Client: How can a small helical protein grip a surface of strands and loops, where greasy side chains lie among polar groups that must give up water to be buried?

The target is the DUF7673 domain-containing protein from Ralstonia: MEHLSAFHEGDTDAQRAAEIRAQDENDGLDSLKRLFDLANGSSGQCRHVARFLLGLYNGTRFPFDLTDFRCVDASIFEDMMRVLRMDSRPRAEVHTYFPRGGERFEQLAQDWNLYKTEWEPAGSGFTRRRSAYRLDIEAGVRGETLVWKWSVSRWGGDSKKVASGAAWSAESAKYEIDAWFERGGETPYED

The starting minibinder has 65 residues: MKLSEEEIKPKLAALIRLLQAFRAENERSPDSPEARRLFQEVLAAVEALQNNPDFRRYQQRFLRR

This is the structural model for those sequences.
């Protein structure tokens, strides 16, 4: 019992790790703020900084190319390293350090046109992310022929479809989805 | 090249069997190299048929519903 209360008599591995994390967070927060301000600029380096921040925010939606580190000034690179060290053992997601951070990071992605737009294989079909939407195409059977069922869903927990259809090929399904967007996009939710 | 309905039906049946083989393999071992190979075979078979106007016309009968 008394030796448990002796933790204040010396450093432990847990105490040292906590101190390192606190120092990394302190060093990283100022760097994060500078990088975010820079990412909202207009130069070529600003794009690389935006890609870096979005990669930390959501690496699946915003893959980051490590060769981008070669494209920034040394001071910017050092700020990136401080942020990486902070985010290696994070207390919070990078966007939560900013007021309305989620909204501001999504705006950053839109401003730089960094949403992934390519179709990718998924199951018996293809999937794609476009802005606030998830797009899906899946091979299926109708009667005695193969069809391609497509759907457009919003981001969110309910996974509610806002549009759907069927096409005779995957390419035709992609065309129909593009046509839906060209008509103004969104249809009302339906039961 | 012209394809009759009687020539299209067996090609579609074979394509559907290939899709079913993919689905079985992907259920057993999701996203395995064999599942990916089978789906590439599905795509290749679809492409071979999709370039034929008779095939596209035949399929359109099922999409109007």
């Amino acid at each position: 019992m008394e030796h448990l209360s002796a933790f204040h008599e010396g450093d432990t591995d847990a105490q040292r790790a906590a101190e390192i994390r606190a120092q990394d967070e302190n060093d990283g927060l100022d760097s994060l703020k500078r990088l975010f301000d820079l990412a909202n600029g207009s130069s070529g380096q600003c794009r690389h900084v935006a890609r870096f921040l979005l990669g930390l925010y959501n690496g699946t939606r915003f893959p980051f190319d490590l060769t981008d580190f070669r494209c920034v000034d040394a001071s910017i690179f050092e700020d990136m390293m401080r942020v990486l060290r902070m985010d290696s053992r994070p207390r919070a997601e990078v966007h939560t350090y900013f007021p309305r951070g989620g909204e501001r990071f999504e705006q950053l992605a839109q401003d730089w046109n960094l949403y992934k737009t390519e179709w990718e294989p998924a199951g018996s079909g293809f999937t794609r992310r476009r802005s606030a939407y998830r797009l899906d195409i899946e091979a299926g059977v109708r009667g005695e022929t193969l069809v391609w069922k497509w759907s457009v869903s919003r981001w969110g927990g309910d996974s509610k479809k806002v549009a759907s259809g069927a096409a005779w090929s995957a390419e035709s399904a992609k065309y129909e989805i593009d046509a839906w967007f060209e008509r103004g996009g969104e249809t009302p939710y339906e039961d | 090249m012209k394809l009759s309905e009687e020539e299209i039906k067996p090609k579609l049946a074979a394509l559907i069997r290939l899709l079913q083989a993919f689905r079985a393999e992907n259920e057993r071992s999701p996203d395995s190299p064999e599942a990916r190979r089978l789906f590439q075979e599905v795509l290749a078979a679809v492409e071979a048929l999709q370039n034929n106007p008779d095939f596209r016309r035949y399929q359109q009968r099922f999409l109007r519903r």

Consultant: It has to fit the shape and give buried polar groups new partners. Every verdict here rests on predicted structures, so contacts and outcomes alike are computed, not measured. Each variant is built on and compared with the reference, the best design so far.

Client: Do F39V, Q50V and Y58I make this a weaker binder?

Consultant: Yes, weaker by prediction. The binder loses aromatic rings in helices 2 and 3 and an amide in helix 2. Neither design is placed reliably on the target, so contacts cannot explain the drop. The start remains the reference.

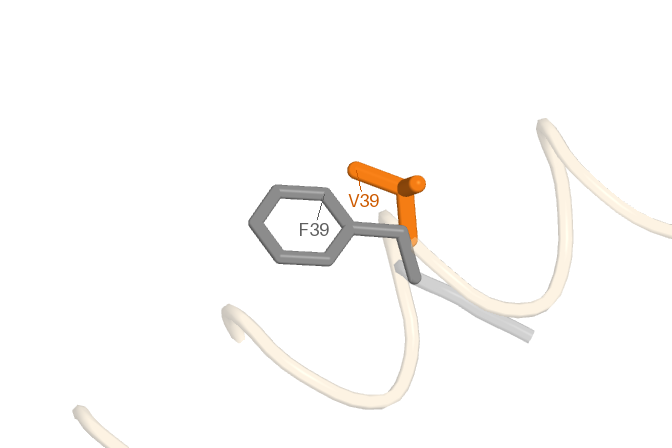
F39V, with the old binder laid onto the new pose, the old side chain gray and the new one orange; target residues, blue in these close-ups, are too distant to appear. In every panel, a dashed line is a polar contact in that particular model; the text goes by what most predictions agree on, which may be fewer bonds.

Client: Weaker or stronger: the binder with N26D?

Consultant: Neither, in the model. This helix 1 replacement turns an amide into an acid of similar size. The binding mode stays uncertain, and the reference keeps N26.

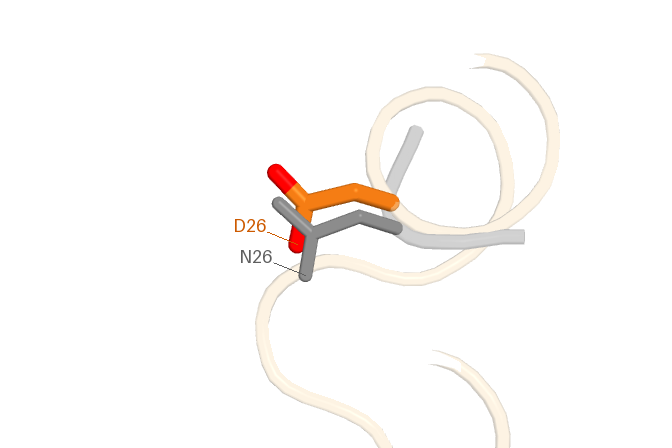
N26D, with no target residue near enough to draw.

Client: Do F39N, Q59W and F62Y cost us anything in binding?

Consultant: Yes, predicted binding falls, so they are set aside. Helix 2 trades a ring for a small amide, while helix 3 gains an indole and a hydroxyl. There is no dependable pose to show which matters.

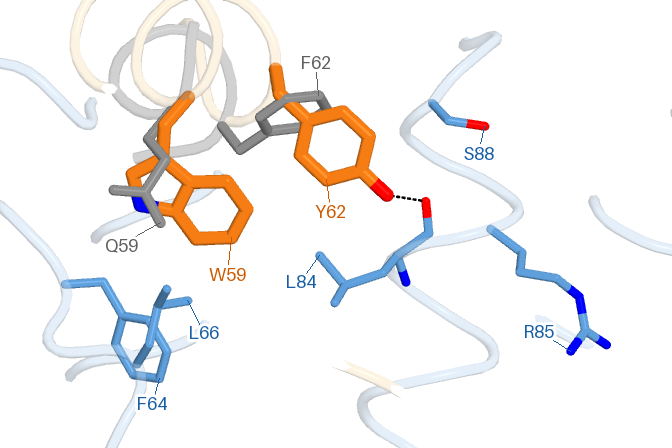
Q59W and F62Y near target F64, L66, L84, R85 and S88, with the old binder laid onto the new pose.

Client: Any binding benefit from F39M, R56H and L63I?

Consultant: None; the set is a predicted liability and is dropped. It puts a flexible methionine in helix 2, a histidine in helix 3 and a beta-branched residue in the closing loop. Their contacts remain unresolved.

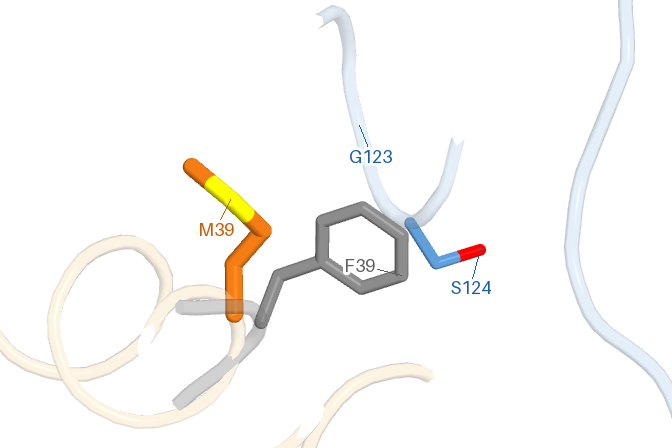
F39M near target G123 and S124, with the old binder laid onto the new pose.

Client: Does F39L alone enhance affinity over the reference?

Consultant: No, computed affinity is diminished, and F39 stays. Leucine is also hydrophobic, so I infer that the ring's size or flatness matters. That fits the earlier losses involving this position, though no trustworthy pose confirms it.

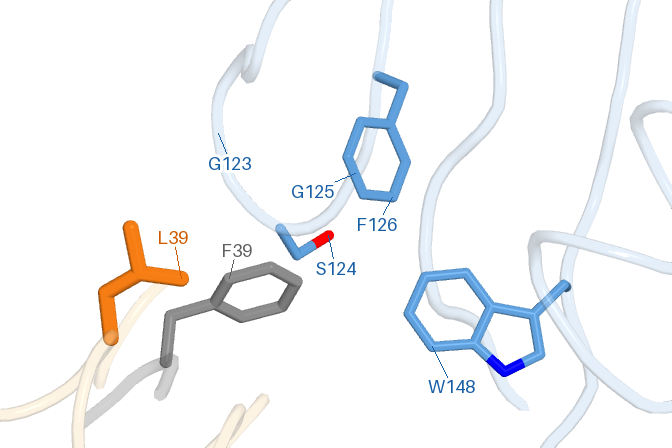
F39L beside target G123, S124, G125, F126 and W148.

Client: Do I16L, Y58F and F62M weaken the binder?

Consultant: No, modelled binding is about the same, and the reference stands. These replacements in helices 1 and 3 all leave sizeable hydrophobic side chains, which may be why they are tolerated. Placement on the target is still doubtful.

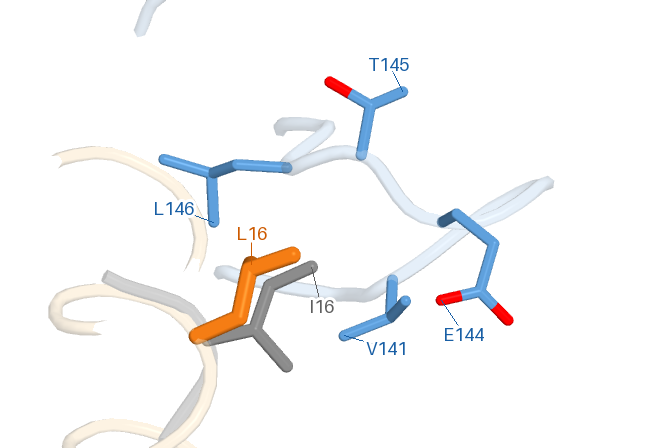
I16L beside target V141, E144, T145 and L146.

Client: Weaker or stronger with F39Y, Q50V and Q59M?

Consultant: Weaker, the prediction says, so none is kept. Binder position 39 retains a ring but adds a hydroxyl, and glutamines in helices 2 and 3 become nonpolar. With the pose unsettled and the replacements combined, I cannot single out the hydroxyl.

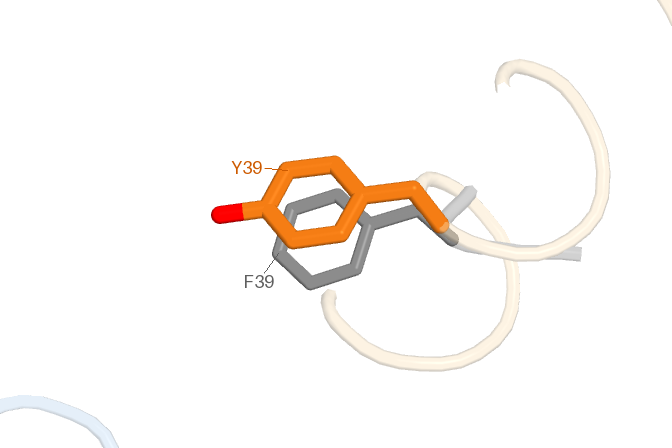
F39Y, with the old binder laid onto the new pose and no target residue within drawing range.

Client: Is there a binding cost to L19I, Q59H and R65K?

Consultant: Yes, some binding is expected to be lost, and the start remains the reference. The replacements shift a branch point in helix 1, add an imidazole to helix 3 and keep the tail's positive charge. They look mild, and no reliable contacts account for the loss.

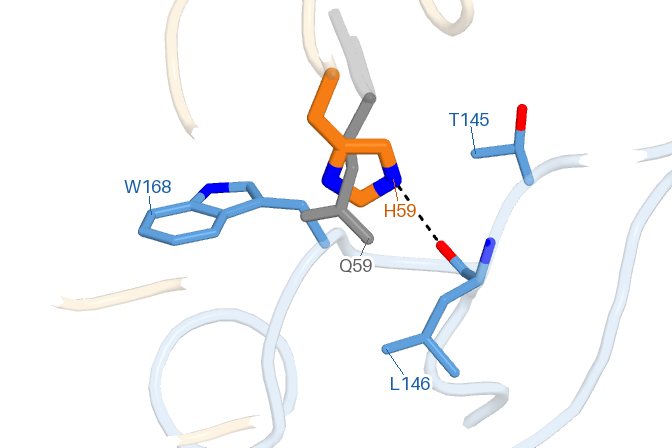
Q59H beside target T145, L146 and W168.

Client: Any binding benefit from F22H?

Consultant: Yes, a large predicted benefit. The binder now has a well-defined pose, in which H22 on helix 1 rests against S124 in a target loop and hydrogen-bonds to it. Histidine keeps a flat ring but adds nitrogens that can donate or accept a hydrogen bond, which plausibly suits serine better than phenylalanine does. This lone replacement earns the credit, and the variant becomes the reference.

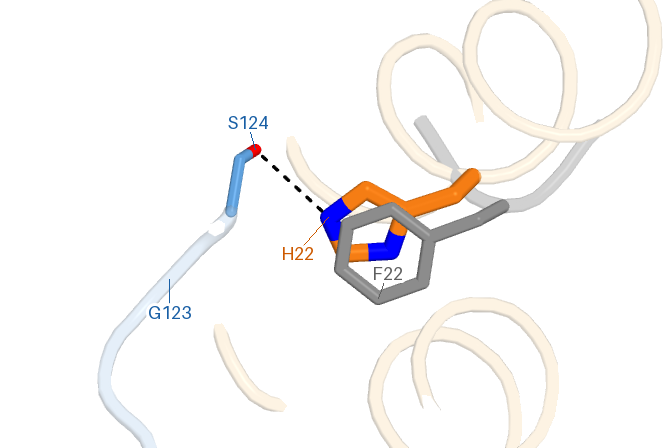
F22H beside target G123 and S124.

Client: Does the variant with A14G, Q20R and S29R show enhanced affinity?

Consultant: No, predicted affinity is comparable. Binder positions 14, in helix 1, and 29, in a loop, make no lasting target contact before or after. R20 on helix 1 newly grazes target V141, while binder L12 loses its packing against target E144. Little changes at the interface, and the reference stays.

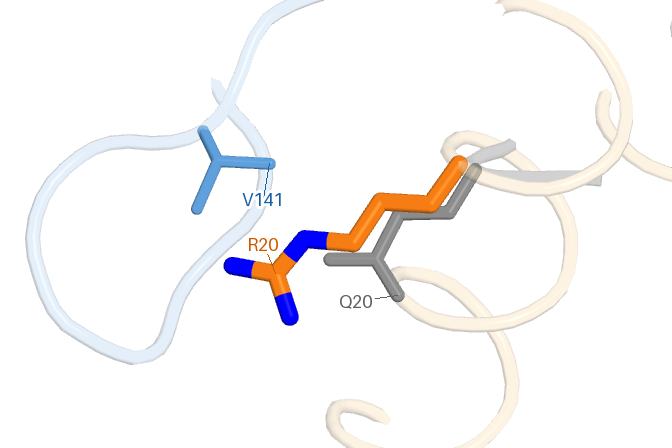
Q20R beside target V141.

Client: Do V42F, F62L and L63V make it a weaker binder?

Consultant: No, a stronger one by prediction. In helix 2, V42 has no consistent target contact, whereas F42 reaches target A139, L146 and W148. In helix 3, L62 keeps the contact F62 has with target T145 but gives up E144. In the loop, V63 still lies against target V147, A167 and W168, and its backbone adds a hydrogen bond to target R142.

Elsewhere, binder I16 meets target L146 and binder Q60 meets target W168. Binder L12 leaves target E144, binder F39 leaves target W148, and binder Q59 loses a hydrogen bond to target T145. Covering hydrophobic strand residues with the new ring is an attractive explanation, but no variant isolates it. All three replacements enter the reference.

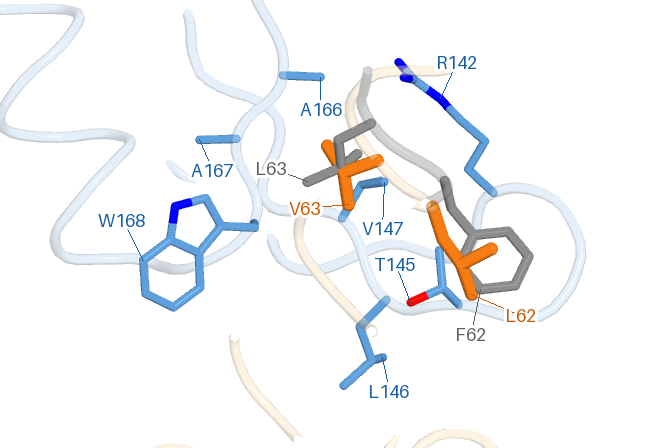
L63V and F62L among target R142, T145, L146, V147, A166, A167 and W168.

Client: Weaker or stronger: the binder with R23K, V46Q and Q59S?

Consultant: Stronger, as modelled. K23 on helix 1 preserves arginine's salt bridge with target E138 and hydrogen bond to the A139 backbone, and adds a hydrogen bond to target S124. On helix 2, V46 only brushes target L146, whereas Q46 hydrogen-bonds to target W148 and the W168 backbone. On helix 3, Q59 skims target T145, L146 and W168, and S59 skims only W168.

Binder F39, L43 and V63 also gain packing against target F126, W148 and A166, respectively, while binder L12 leaves target T145. Better pairing of polar groups beside the hydrophobic patch probably helps, though the credit belongs to the set. This is the new reference.

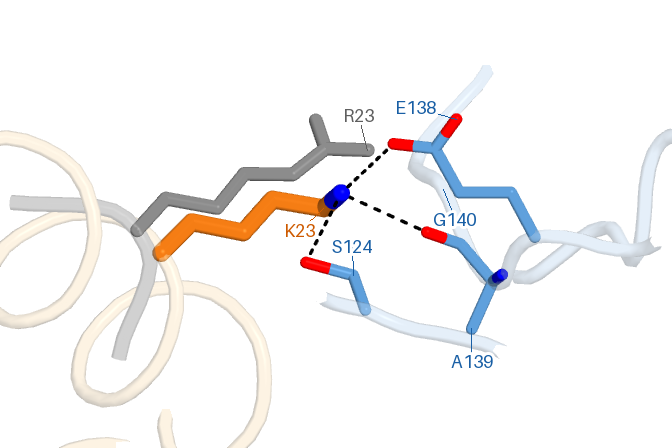
R23K beside target S124, E138, A139 and G140.

Client: Do F39L, Q50T and L62P cost us anything?

Consultant: Yes, a great deal of predicted binding. Binder F39 spans target S124, G125 and F126, but L39 lies against G123 and S124, missing the aromatic partner. T50 loses a faint contact with target W168, and P62 loses the packing against target T145. Binder Q46 forfeits its hydrogen bonds, and binder L43 leaves target W148. New contacts from binder L12 to target T145 and L146, and from binder H22 to the target's G123 backbone, do not compensate.

Proline lacks a backbone NH and may distort helix 3, and F39L is unfavorable by itself in the starting design, but their shares here are unknown. The reference is unchanged.

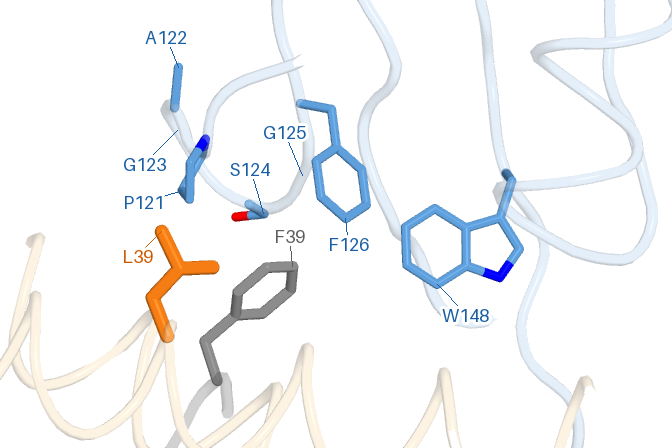
F39L beside target P121 through F126 and W148.

Client: Any binding benefit from N26S, L43V and Q50N?

Consultant: No benefit and no harm are predicted. On helix 1, S26 gives up a marginal contact with target G123. On helix 2, the shorter V43 keeps target F126 but loses W148, while N50 settles against target W168, which Q50 only grazes. Binder I16 also leaves target T145. Gains and losses may offset each other, and the reference stands.

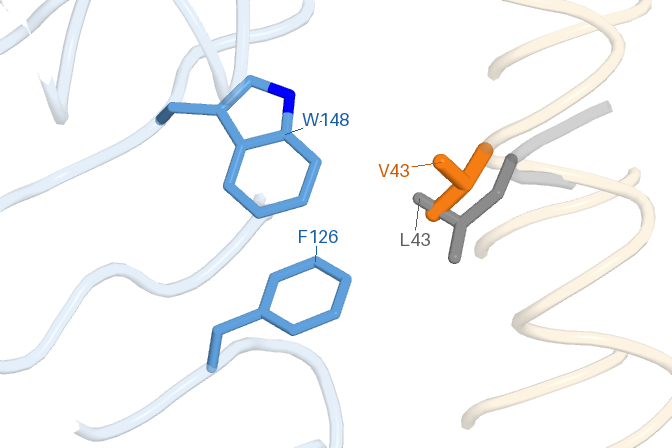
L43V beside target F126 and W148.

Client: Does the V63D variant show enhanced affinity over the reference?

Consultant: No, expected affinity is diminished. Valine in the binder's closing loop nestles against target A166, A167 and W168; aspartate abandons them and merely brushes target R142. Binder Q46 also loses its bond to the target's W168 backbone, although binder L12 gains contact with target L146. A carboxylate is probably too costly to strip of water against this nonpolar patch. V63 stays.

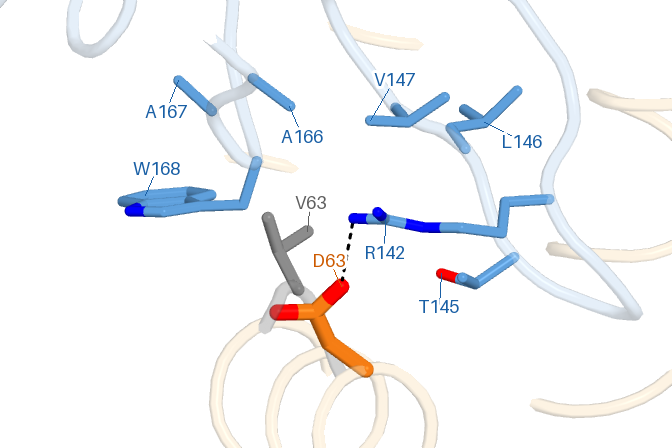
V63D among target R142, T145, L146, V147, A166, A167 and W168.

Client: Do L12N, L15Y and L19F make this a weaker binder?

Consultant: Yes, weaker in the prediction. All lie on helix 1. N12 trades light contact with target E144 and L146 for a hydrogen bond to the E144 backbone, and Y15 stays on target L146. F19 keeps target A139 and G140 and spreads onto S124, V141 and L146. Binder Q46 gains contacts with target W148, S169 and the A170 backbone.

However, binder K23 loses its salt bridge to target E138 and its hydrogen bonds to S124 and A139. The added bulk may displace that lysine, at a cost the extra packing cannot repay. The set is not kept.

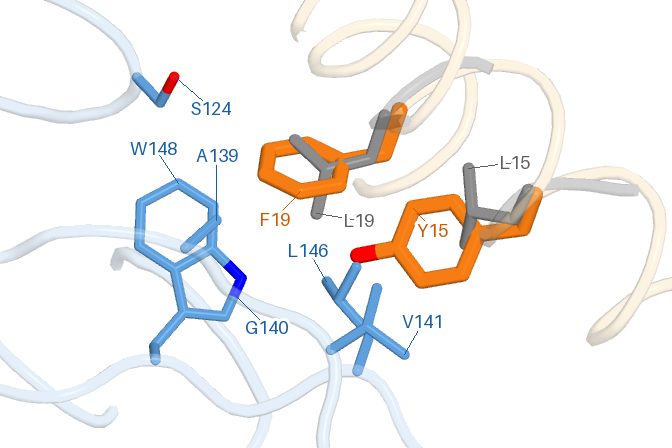
L19F and L15Y beside target S124, A139, G140, V141, L146 and W148.

Client: Which design comes out best overall?

Consultant: The one carrying F22H, R23K, V42F, V46Q, Q59S, F62L and L63V. It is predicted to bind far better than the start, with a confidently modelled interface.

Its sequence is: MKLSEEEIKPKLAALIRLLQAHKAENERSPDSPEARRLFQEFLAAQEALQNNPDFRRYSQRLVRR

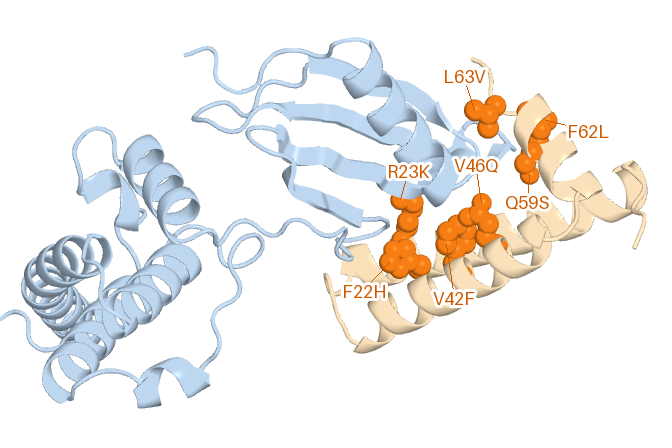
The whole final complex, with the target pale blue, the binder pale orange and side chains that differ from the start as orange spheres.

Client: So what does this target want from a binder?

Consultant: The predictions favor hydrophobic cover bordered by well-placed polar groups. On the polar side, the clearest case is histidine at binder position 22, paired with target S124. Lysine at 23 reaches target E138, S124 and the A139 backbone, and glutamine at 46 bonds to target W148 and the W168 backbone.

For packing, they favor phenylalanine at binder position 39, against target S124 through F126, and at 42, over target A139, L146 and W148, with binder L43 alongside. Aliphatic binder residues L15, I16, L19 and L62 cover the target's A139 to L146 stretch, while a nonpolar residue at binder position 63 meets target A166, A167 and W168, with binder Q60 also against W168. The gains involving binder K23, F42 and Q46 come in combinations, so their individual worth is less certain.

The predictions argue against replacing binder F39 or putting an acid at 63 and, more tentatively, against proline in helix 3 or extra bulk on helix 1 that disturbs K23's polar contacts.